# Nanobody design against the flagellar protein FliT

Target, FliT from Comamonadaceae: MPEADLVAIAAHLHVLLRRNAGRVTDTEWMAVNVEYAQAIIAFARQHAERNPAADLLEWAGKLEQAWLDHLNREQRVPLVQRASDMLRQRVEAKKYIGSLR

Starting nanobody, numbered sequentially along the chain: QVQLQESGGGLVQAGGSLKLSCTASGLTFSIFTMGWFRQIARKKREFVASISAKGDRTNYLDSVKGRFIISRDDAKNTLYLQMNSLKPEDTAVYYCAADLFPDIMLSETDEGYWGQGTQVTVSS

Backbone model:
């Protein structure tokens, strides 16, 4: 079951993305699938760079932090590094696409 | 970086069939809505078909409904378009597209990923 704070933040970001970018997201997926959430966060940040939306940036950051906090609670080891590595690995994979070979 | 590579285009007689493929790399294919668009010279890209990330919803341009079938194979990171009963008006460059959102028809900008296109020519 998704955590309540993840669901609430995802629901808010869903509304902002629909309002600011005209995009429909999957709120439940944002709260249970870190790969999907990471991709939505990246999209929100890229969109805000082209179309000023401070609230969009704020709530993308809240979703990111909530996911980091969730992963930290699950592991009991230095989870900030593990969650940061997971998010960074997804970003770096996107950066490597098509640039080699 | 994400790459989408189309194949399967070519020249075909009216009434014939073609199957387009689009192989994706550098993305988690299973979380993306996938779609096909087409473009006739000097016109905007036209939505043709889409399939949801979960594969359970498809949408089609009215003029291709019943003739075209979109499908996906997540194990192969590949999107397909089976085009049957082709007509000369189906002649276009066909583009594969990937978008995180179910409403892929709104993503003609930098916010989605696009392939390079494959030419389909239907002769009368």
């Amino acid at each position: 079951m998704p955590e309540a704070d993840l669901v609430a933040i995802a629901a808010h970001l869903h509304v902002l993305l629909r309002r600011n970018a005209g995009r429909v997201t999957d709120t439940e997926w944002m709260a249970v699938n870190v790969e999907y959430a990471q991709a939505i966060i990246a999209f929100a940040r890229q969109h805000a760079e082209r179309n000023p939306a401070a609230d969009l940036l704020e709530w993308a950051g809240k979703l990111e932090q909530a996911w980091l906090d969730h992963l930290n609670r699950e592991q009991r080891v230095p989870l900030v590094q593990r969650a940061s590595d997971m998010l960074r690995q997804r970003v770096e994979a996107k950066k490597y696409i098509g640039s080699l070979r | 970086q994400v790459q989408l590579q189309e194949s399967g285009g070519g020249l075909v007689q009216a009434g014939g069939s073609l199957k387009l493929s689009c192989t994706a790399s550098g993305l988690t294919f299973s979380i993306f809505t996938m779609g096909w668009f087409r473009q006739i010279a000097r016109k905007k890209r036209e939505f043709v078909a889409s399939i949801s990330a979960k594969g359970d919803r498809t949408n089609y341009l009215d003029s291709v409904k019943g003739r075209f079938i979109i499908s996906r194979d997540d194990a192969k990171n590949t999107l397909y378009l089976q085009m049957n009963s082709l007509k000369p008006e189906d002649t276009a460059v066909y583009y594969c597209a990937a978008d995180l959102f179910p409403d892929i028809m709104l993503s003609e900008t930098d916010e989605g990923y696009w392939g390079q296109g494959t030419q389909v020519t239907v002769s009368s």

All structures and binding effects described here were computed, and none has been tested by experiment.

## Trial 1: G26W/F101D

The binder swaps G26W/F101D were expected to reduce affinity relative to the starting design, the first reference. G26, in CDR1, had no stable contact, whereas F101, in CDR3, lay against target R23, T25, I40 and F43. The variant could not be placed reliably on the target. Trading a buried aromatic ring for a charge was the likelier cause, though the swaps were not separated.

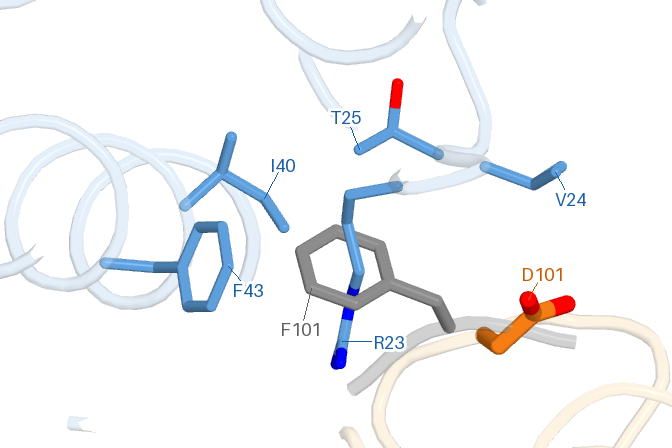
F101D beside target R23, V24, T25, I40 and F43, with the old side chain gray, the new one orange and the target blue. Dashes in these pictures mark polar contacts in a single prediction; the discussion ignores those that don't recur across predictions.

## Trial 2: P102V

For P102V, in CDR3, a large gain in affinity was expected. Proline had only grazed target V24. Valine formed a backbone-to-backbone hydrogen bond with V24 and nestled against target V24, T25 and D26. Proline lacks an amide hydrogen and restricts the backbone, so replacing it plausibly let the loops pair.

The pose also shifted. Binder F101 reached target V24, the backbone of binder L100 hydrogen-bonded to target Y36, and binder K54 gained a salt bridge to target E28, while binder D110 lost its bridge to target R50. This variant became the reference.

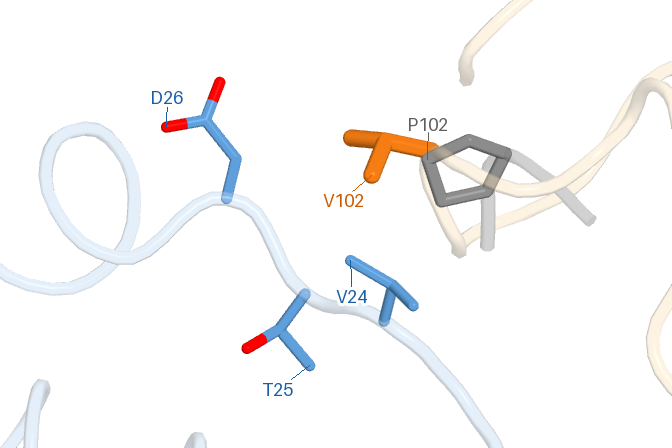
P102V with target V24, T25 and D26.

## Trial 3: E111D/G112I

Together, the CDR3 swaps E111D/G112I were expected to enhance affinity. The shorter acid at 111 kept the salt bridge to target R23 and added packing against target F43. Isoleucine brushed target R23 and L100, where glycine had made no lasting contact. Elsewhere, binder I31 and A53 settled against target W29, and binder K54 lost its bridge to target E28. Better packing may have explained the gain, but neither swap could be credited alone. Both entered the reference.

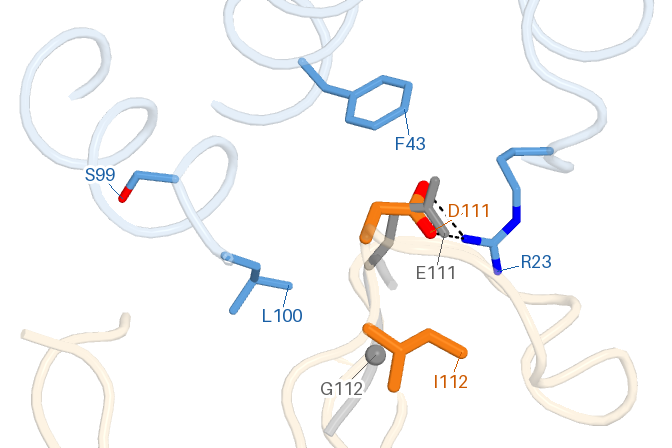
E111D/G112I with target R23, F43, S99 and L100.

## Trial 4: I112H

I112H was expected to reduce affinity. Histidine lost the isoleucine's light touch on target R23 and L100, and binder I31 came away from target W29. A polar ring may have suited this edge of the interface less well than an aliphatic group. Isoleucine stayed.

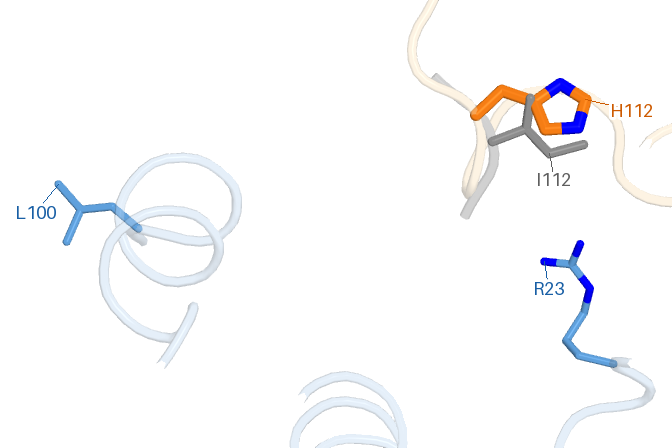
I112H with target R23 and L100.

## Trial 5: T109R

Little change in affinity was expected from T109R, in CDR3. Threonine had hydrogen-bonded to target R23. Arginine instead bonded to the backbone of target G22 and lay along R23, bringing positive charges close together. The new contacts perhaps just offset the repulsion and the lost bond. The reference was unchanged.

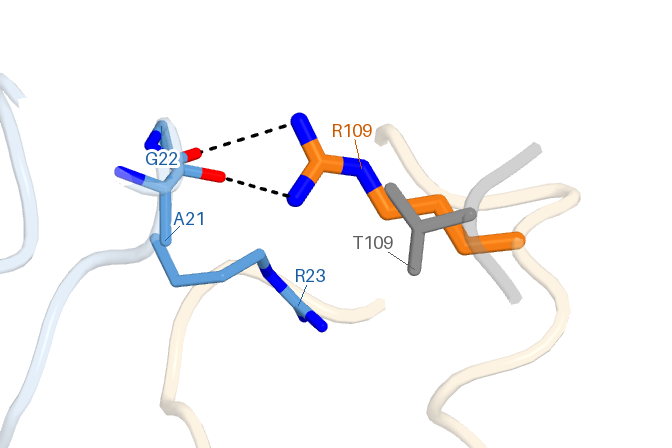
T109R with target A21, G22 and R23.

## Trial 6: L100P/F101V

L100P/F101V was expected to reduce affinity sharply, and was discarded. Binder L100 had rested on target Y36, A39 and I40, with a backbone hydrogen bond to Y36, while binder F101 spanned target R23, V24, T25, I40 and F43. No dependable binding pose emerged. Shrinking both side chains probably emptied the hydrophobic center of the interface, and proline may also have distorted the loop.

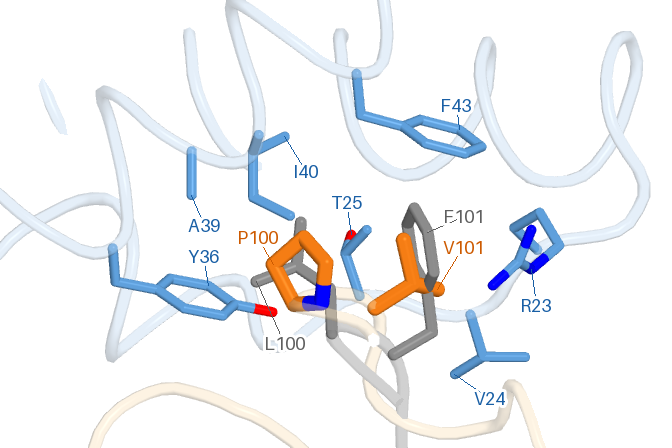
L100P/F101V with target R23, V24, T25, Y36, A39, I40 and F43.

## Trial 7: D110E

With D110E, in CDR3, expected affinity stayed about the same. Neither acid held a steady contact with the target, so the extra methylene apparently had little to act on. The reference kept aspartate.

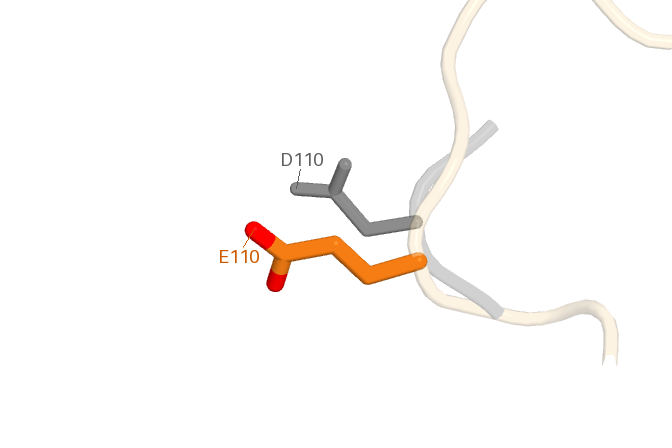
D110E, with no target residue near enough to be drawn.

## Trial 8: L100P/V102R

A large loss of affinity was expected for L100P/V102R, which was not kept. The swaps replaced the leucine lying on target Y36, A39 and I40 and the valine paired with target V24, and the modeled complex became uncertain. Arginine could in principle still make the backbone bond, but its long, charged side chain may have fitted poorly. Proline at 100 could equally have been responsible.

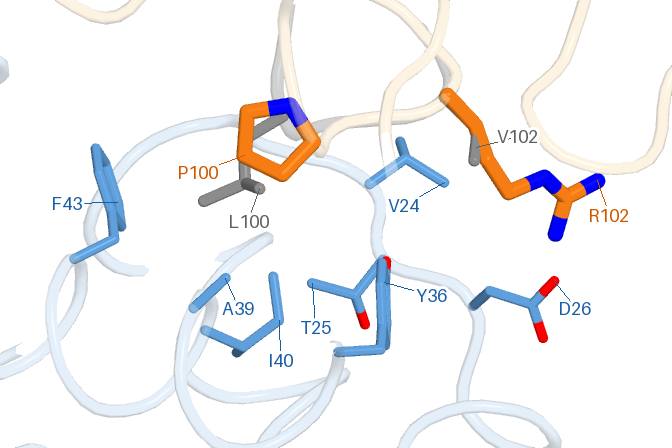
L100P/V102R with target V24, T25, D26, Y36, A39, I40 and F43.

## Trial 9: F101V/I104T/I112G

The CDR3 swaps F101V/I104T/I112G were expected to reduce affinity greatly. Binder I104 had only skimmed target R23, and binder I112 was similarly peripheral, whereas F101 was extensively packed. The variant had no trustworthy pose. Losing the ring seemed the most probable cause, although the other swaps may have contributed. The reference stood.

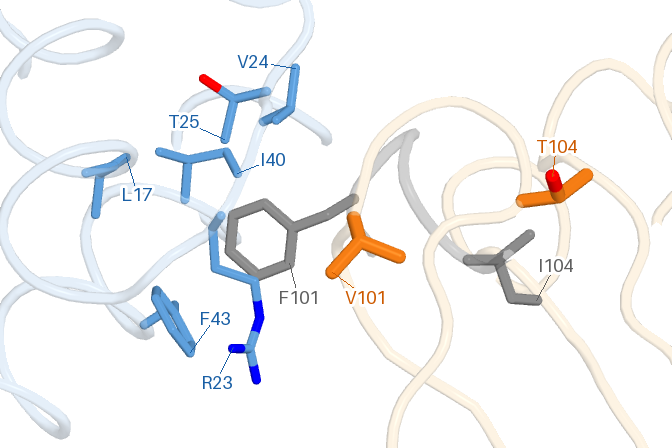
F101V and I104T with target L17, R23, V24, T25, I40 and F43.

## Trial 10: I104V/D110S/Y113W

Reduced affinity was expected from I104V/D110S/Y113W, so it was set aside. Binder Y113, at the end of CDR3, had hydrogen-bonded to the backbone of target Y96 and I97 and packed against these and target L100. Tryptophan, bulkier and without the hydroxyl, kept none of this. Valine at 104 lost a faint contact with target R23, and position 110 remained unengaged. Binder I31 and A53 also left target W29. The tyrosine's lost contacts offered a plausible but unisolated explanation.

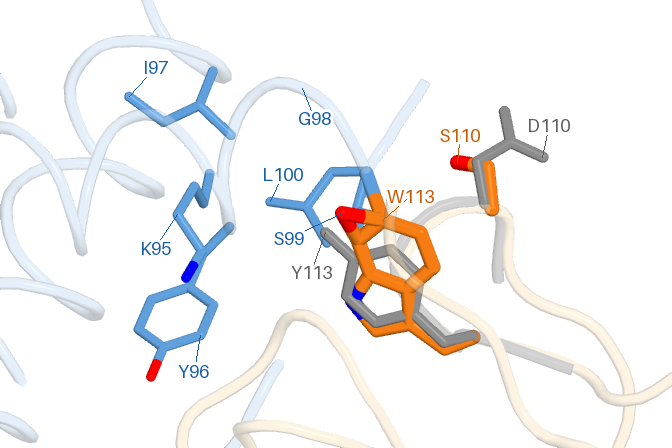
Y113W and D110S with target K95, Y96, I97, G98, S99 and L100.

## Trial 11: I112V

I112V was expected to leave affinity essentially unchanged, and isoleucine was retained. Valine gave up the marginal contacts with target R23 and L100, suggesting that they mattered little. Histidine had lost them too, so its penalty more likely reflected its shape or polarity, or the accompanying loss of packing on target W29.

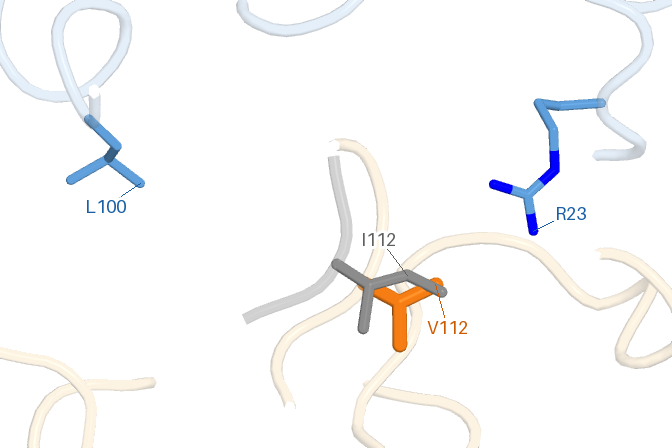
I112V with target R23 and L100.

## Trial 12: L100P/F101V/V102P

L100P/F101V/V102P was expected to cause a steep drop in affinity. It removed both large side chains from the surface around target I40 and returned proline to the position that paired with target V24. No credible pose was found, as with L100P/F101V, so the effect of the additional proline could not be judged. None of the swaps was kept.

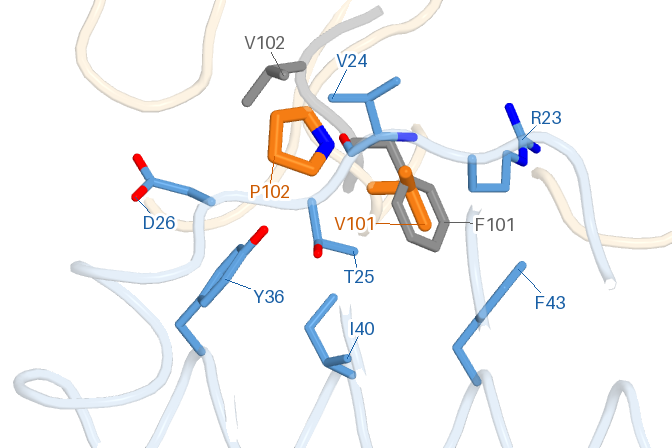
F101V and V102P with target R23, V24, T25, D26, Y36, I40 and F43.

## Trial 13: F32Y/I104E/T109R

F32Y/I104E/T109R was expected to enhance affinity, and became the reference. Position 32, in CDR1, had no stable target contact with either ring. Glutamate at 104 only grazed target R23, as isoleucine had. Arginine at 109 exchanged threonine's hydrogen bond to R23 for packing against it, despite their like charges. Binder L100 lost its hydrogen bond to target Y36, and binder V102 its contact with target D26.

These contacts did not explain the gain. T109R alone had been neutral, which pointed to the other swaps or the combination. The new glutamate might have eased the local crowding of positive charge.

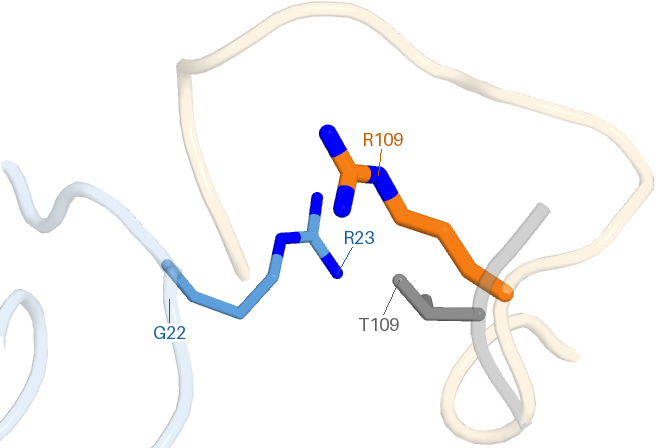
T109R with target G22 and R23.

## Trial 14: K54F/L100A

For K54F/L100A, a severe reduction in affinity was expected. Binder K54, in CDR2, had formed a salt bridge with target D26 and leaned on target W29. Phenylalanine could not supply that charge, and alanine was probably too small to replace leucine on target Y36, A39 and I40. The pose became unreliable, and either swap could have been the cause. Both were dropped.

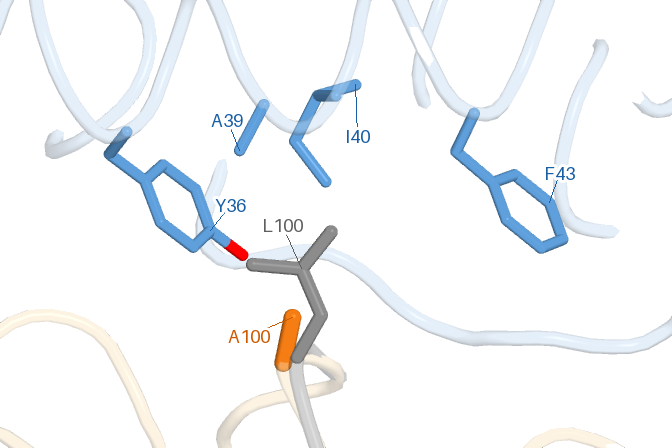
L100A, laid onto the earlier design's pose, with target Y36, A39, I40 and F43.

## Trial 15: T28I/F101I/R109V

T28I/F101I/R109V was expected to reduce affinity substantially. Binder T28, in CDR1, had touched target E35, R109 had lain along target R23, and F101 had bridged the target's loop and helix. Again no convincing pose resulted, and the reference remained. Isoleucine at 101 preserved hydrophobicity, hinting that the ring's size and flatness mattered too, though the other swaps clouded that inference.

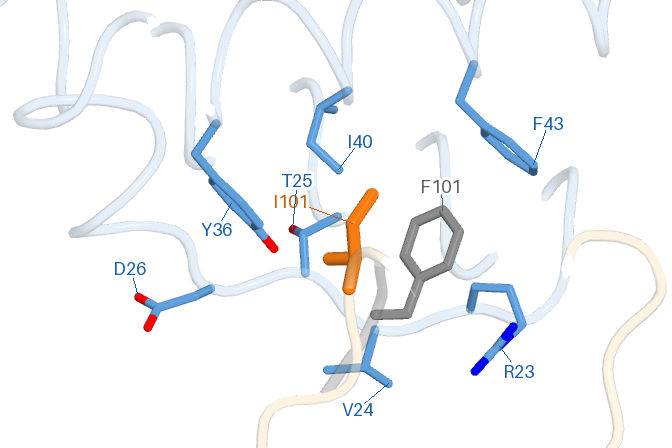
F101I, laid onto the earlier design's pose, with target R23, V24, T25, D26, Y36, I40 and F43.

## Trial 16: D103E

The single CDR3 swap D103E was expected to reduce affinity greatly. Glutamate kept aspartate's packing on target R23 and V24 and its hydrogen bond to the V24 backbone, but lost the salt bridge to R23. Binder D99 lost its bridge to R23 as well, while binder D110 gained one. An extra methylene apparently upset a closely fitted arrangement of charges, so aspartate stayed.

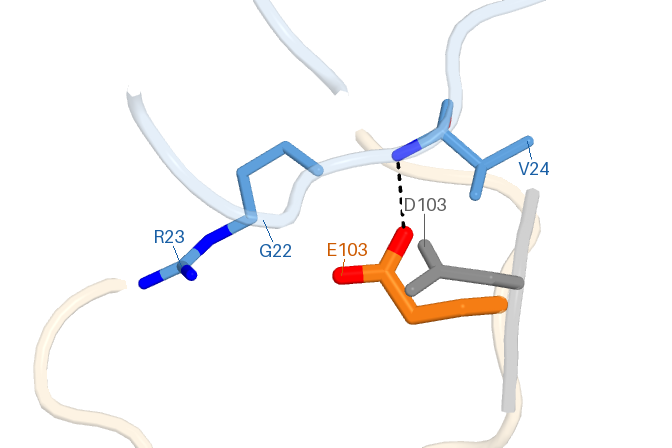
D103E with target G22, R23 and V24.

## Trial 17: I31V/V102P

A major loss of affinity was expected with I31V/V102P, which was rejected. Valine at 31, in CDR1, kept isoleucine's contacts with target W29, E35 and Y36. Proline at 102 lost the backbone bond to target V24 and the packing on target T25, retaining only a slight touch on V24. Binder F101 also left V24, and binder D103 no longer packed against target R23. This mirrored trial 2 and made proline the likelier cause.

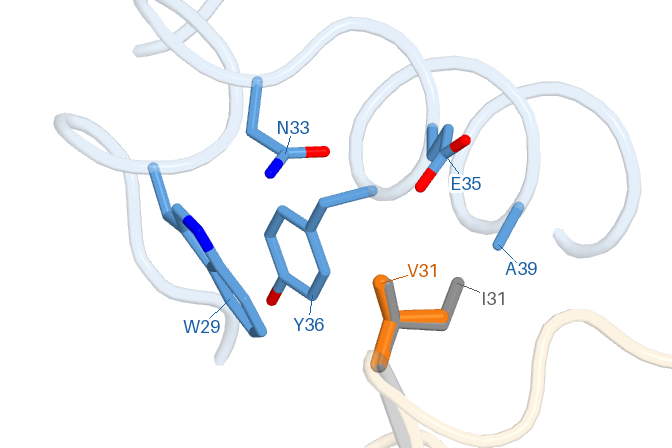
I31V, with the old binder laid onto the new pose, beside target W29, N33, E35, Y36 and A39.

## The resulting design

The best design came from trial 13 and carried F32Y/P102V/I104E/T109R/E111D/G112I. Its modeled interface was confident, and its expected affinity was far above that of the start.

Final sequence: QVQLQESGGGLVQAGGSLKLSCTASGLTFSIYTMGWFRQIARKKREFVASISAKGDRTNYLDSVKGRFIISRDDAKNTLYLQMNSLKPEDTAVYYCAADLFVDEMLSERDDIYWGQGTQVTVSS

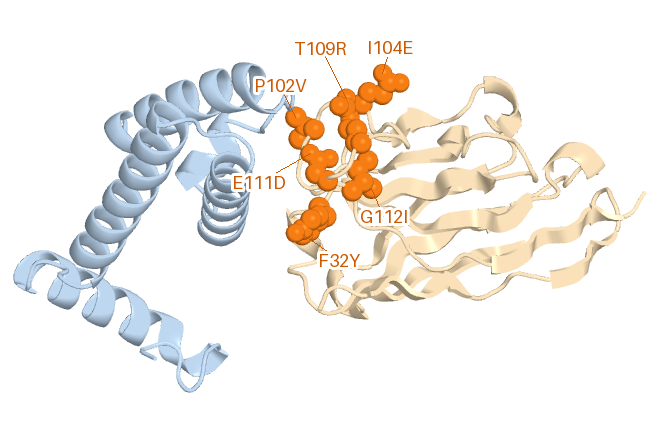
The whole final complex, with the target pale blue, the binder pale orange and side chains that differ from the start as orange spheres.

## What this target wants from a binder

The predictions favored a CDR3 that paired with the target's loop while covering the adjacent helix. At binder position 102, valine supported a backbone hydrogen bond to target V24. Binder L100 and F101 supplied a large aliphatic and an aromatic side chain for target Y36, A39, I40 and F43, although neither was swapped alone. Aspartates at binder 99, 103 and 111 formed salt bridges with target R23, and the short side chain mattered at 103.

Outside CDR3, the modeled interface used hydrophobic binder I31 and A53 against target W29, and positively charged binder K54 against target D26. Binder 109 and 110 tolerated some change, and 112 accepted isoleucine or valine.

The predictions argued against proline at binder 102, glutamate at 103 and histidine at 112. They also disfavored every combination that shrank L100 or F101, and the one that replaced Y113.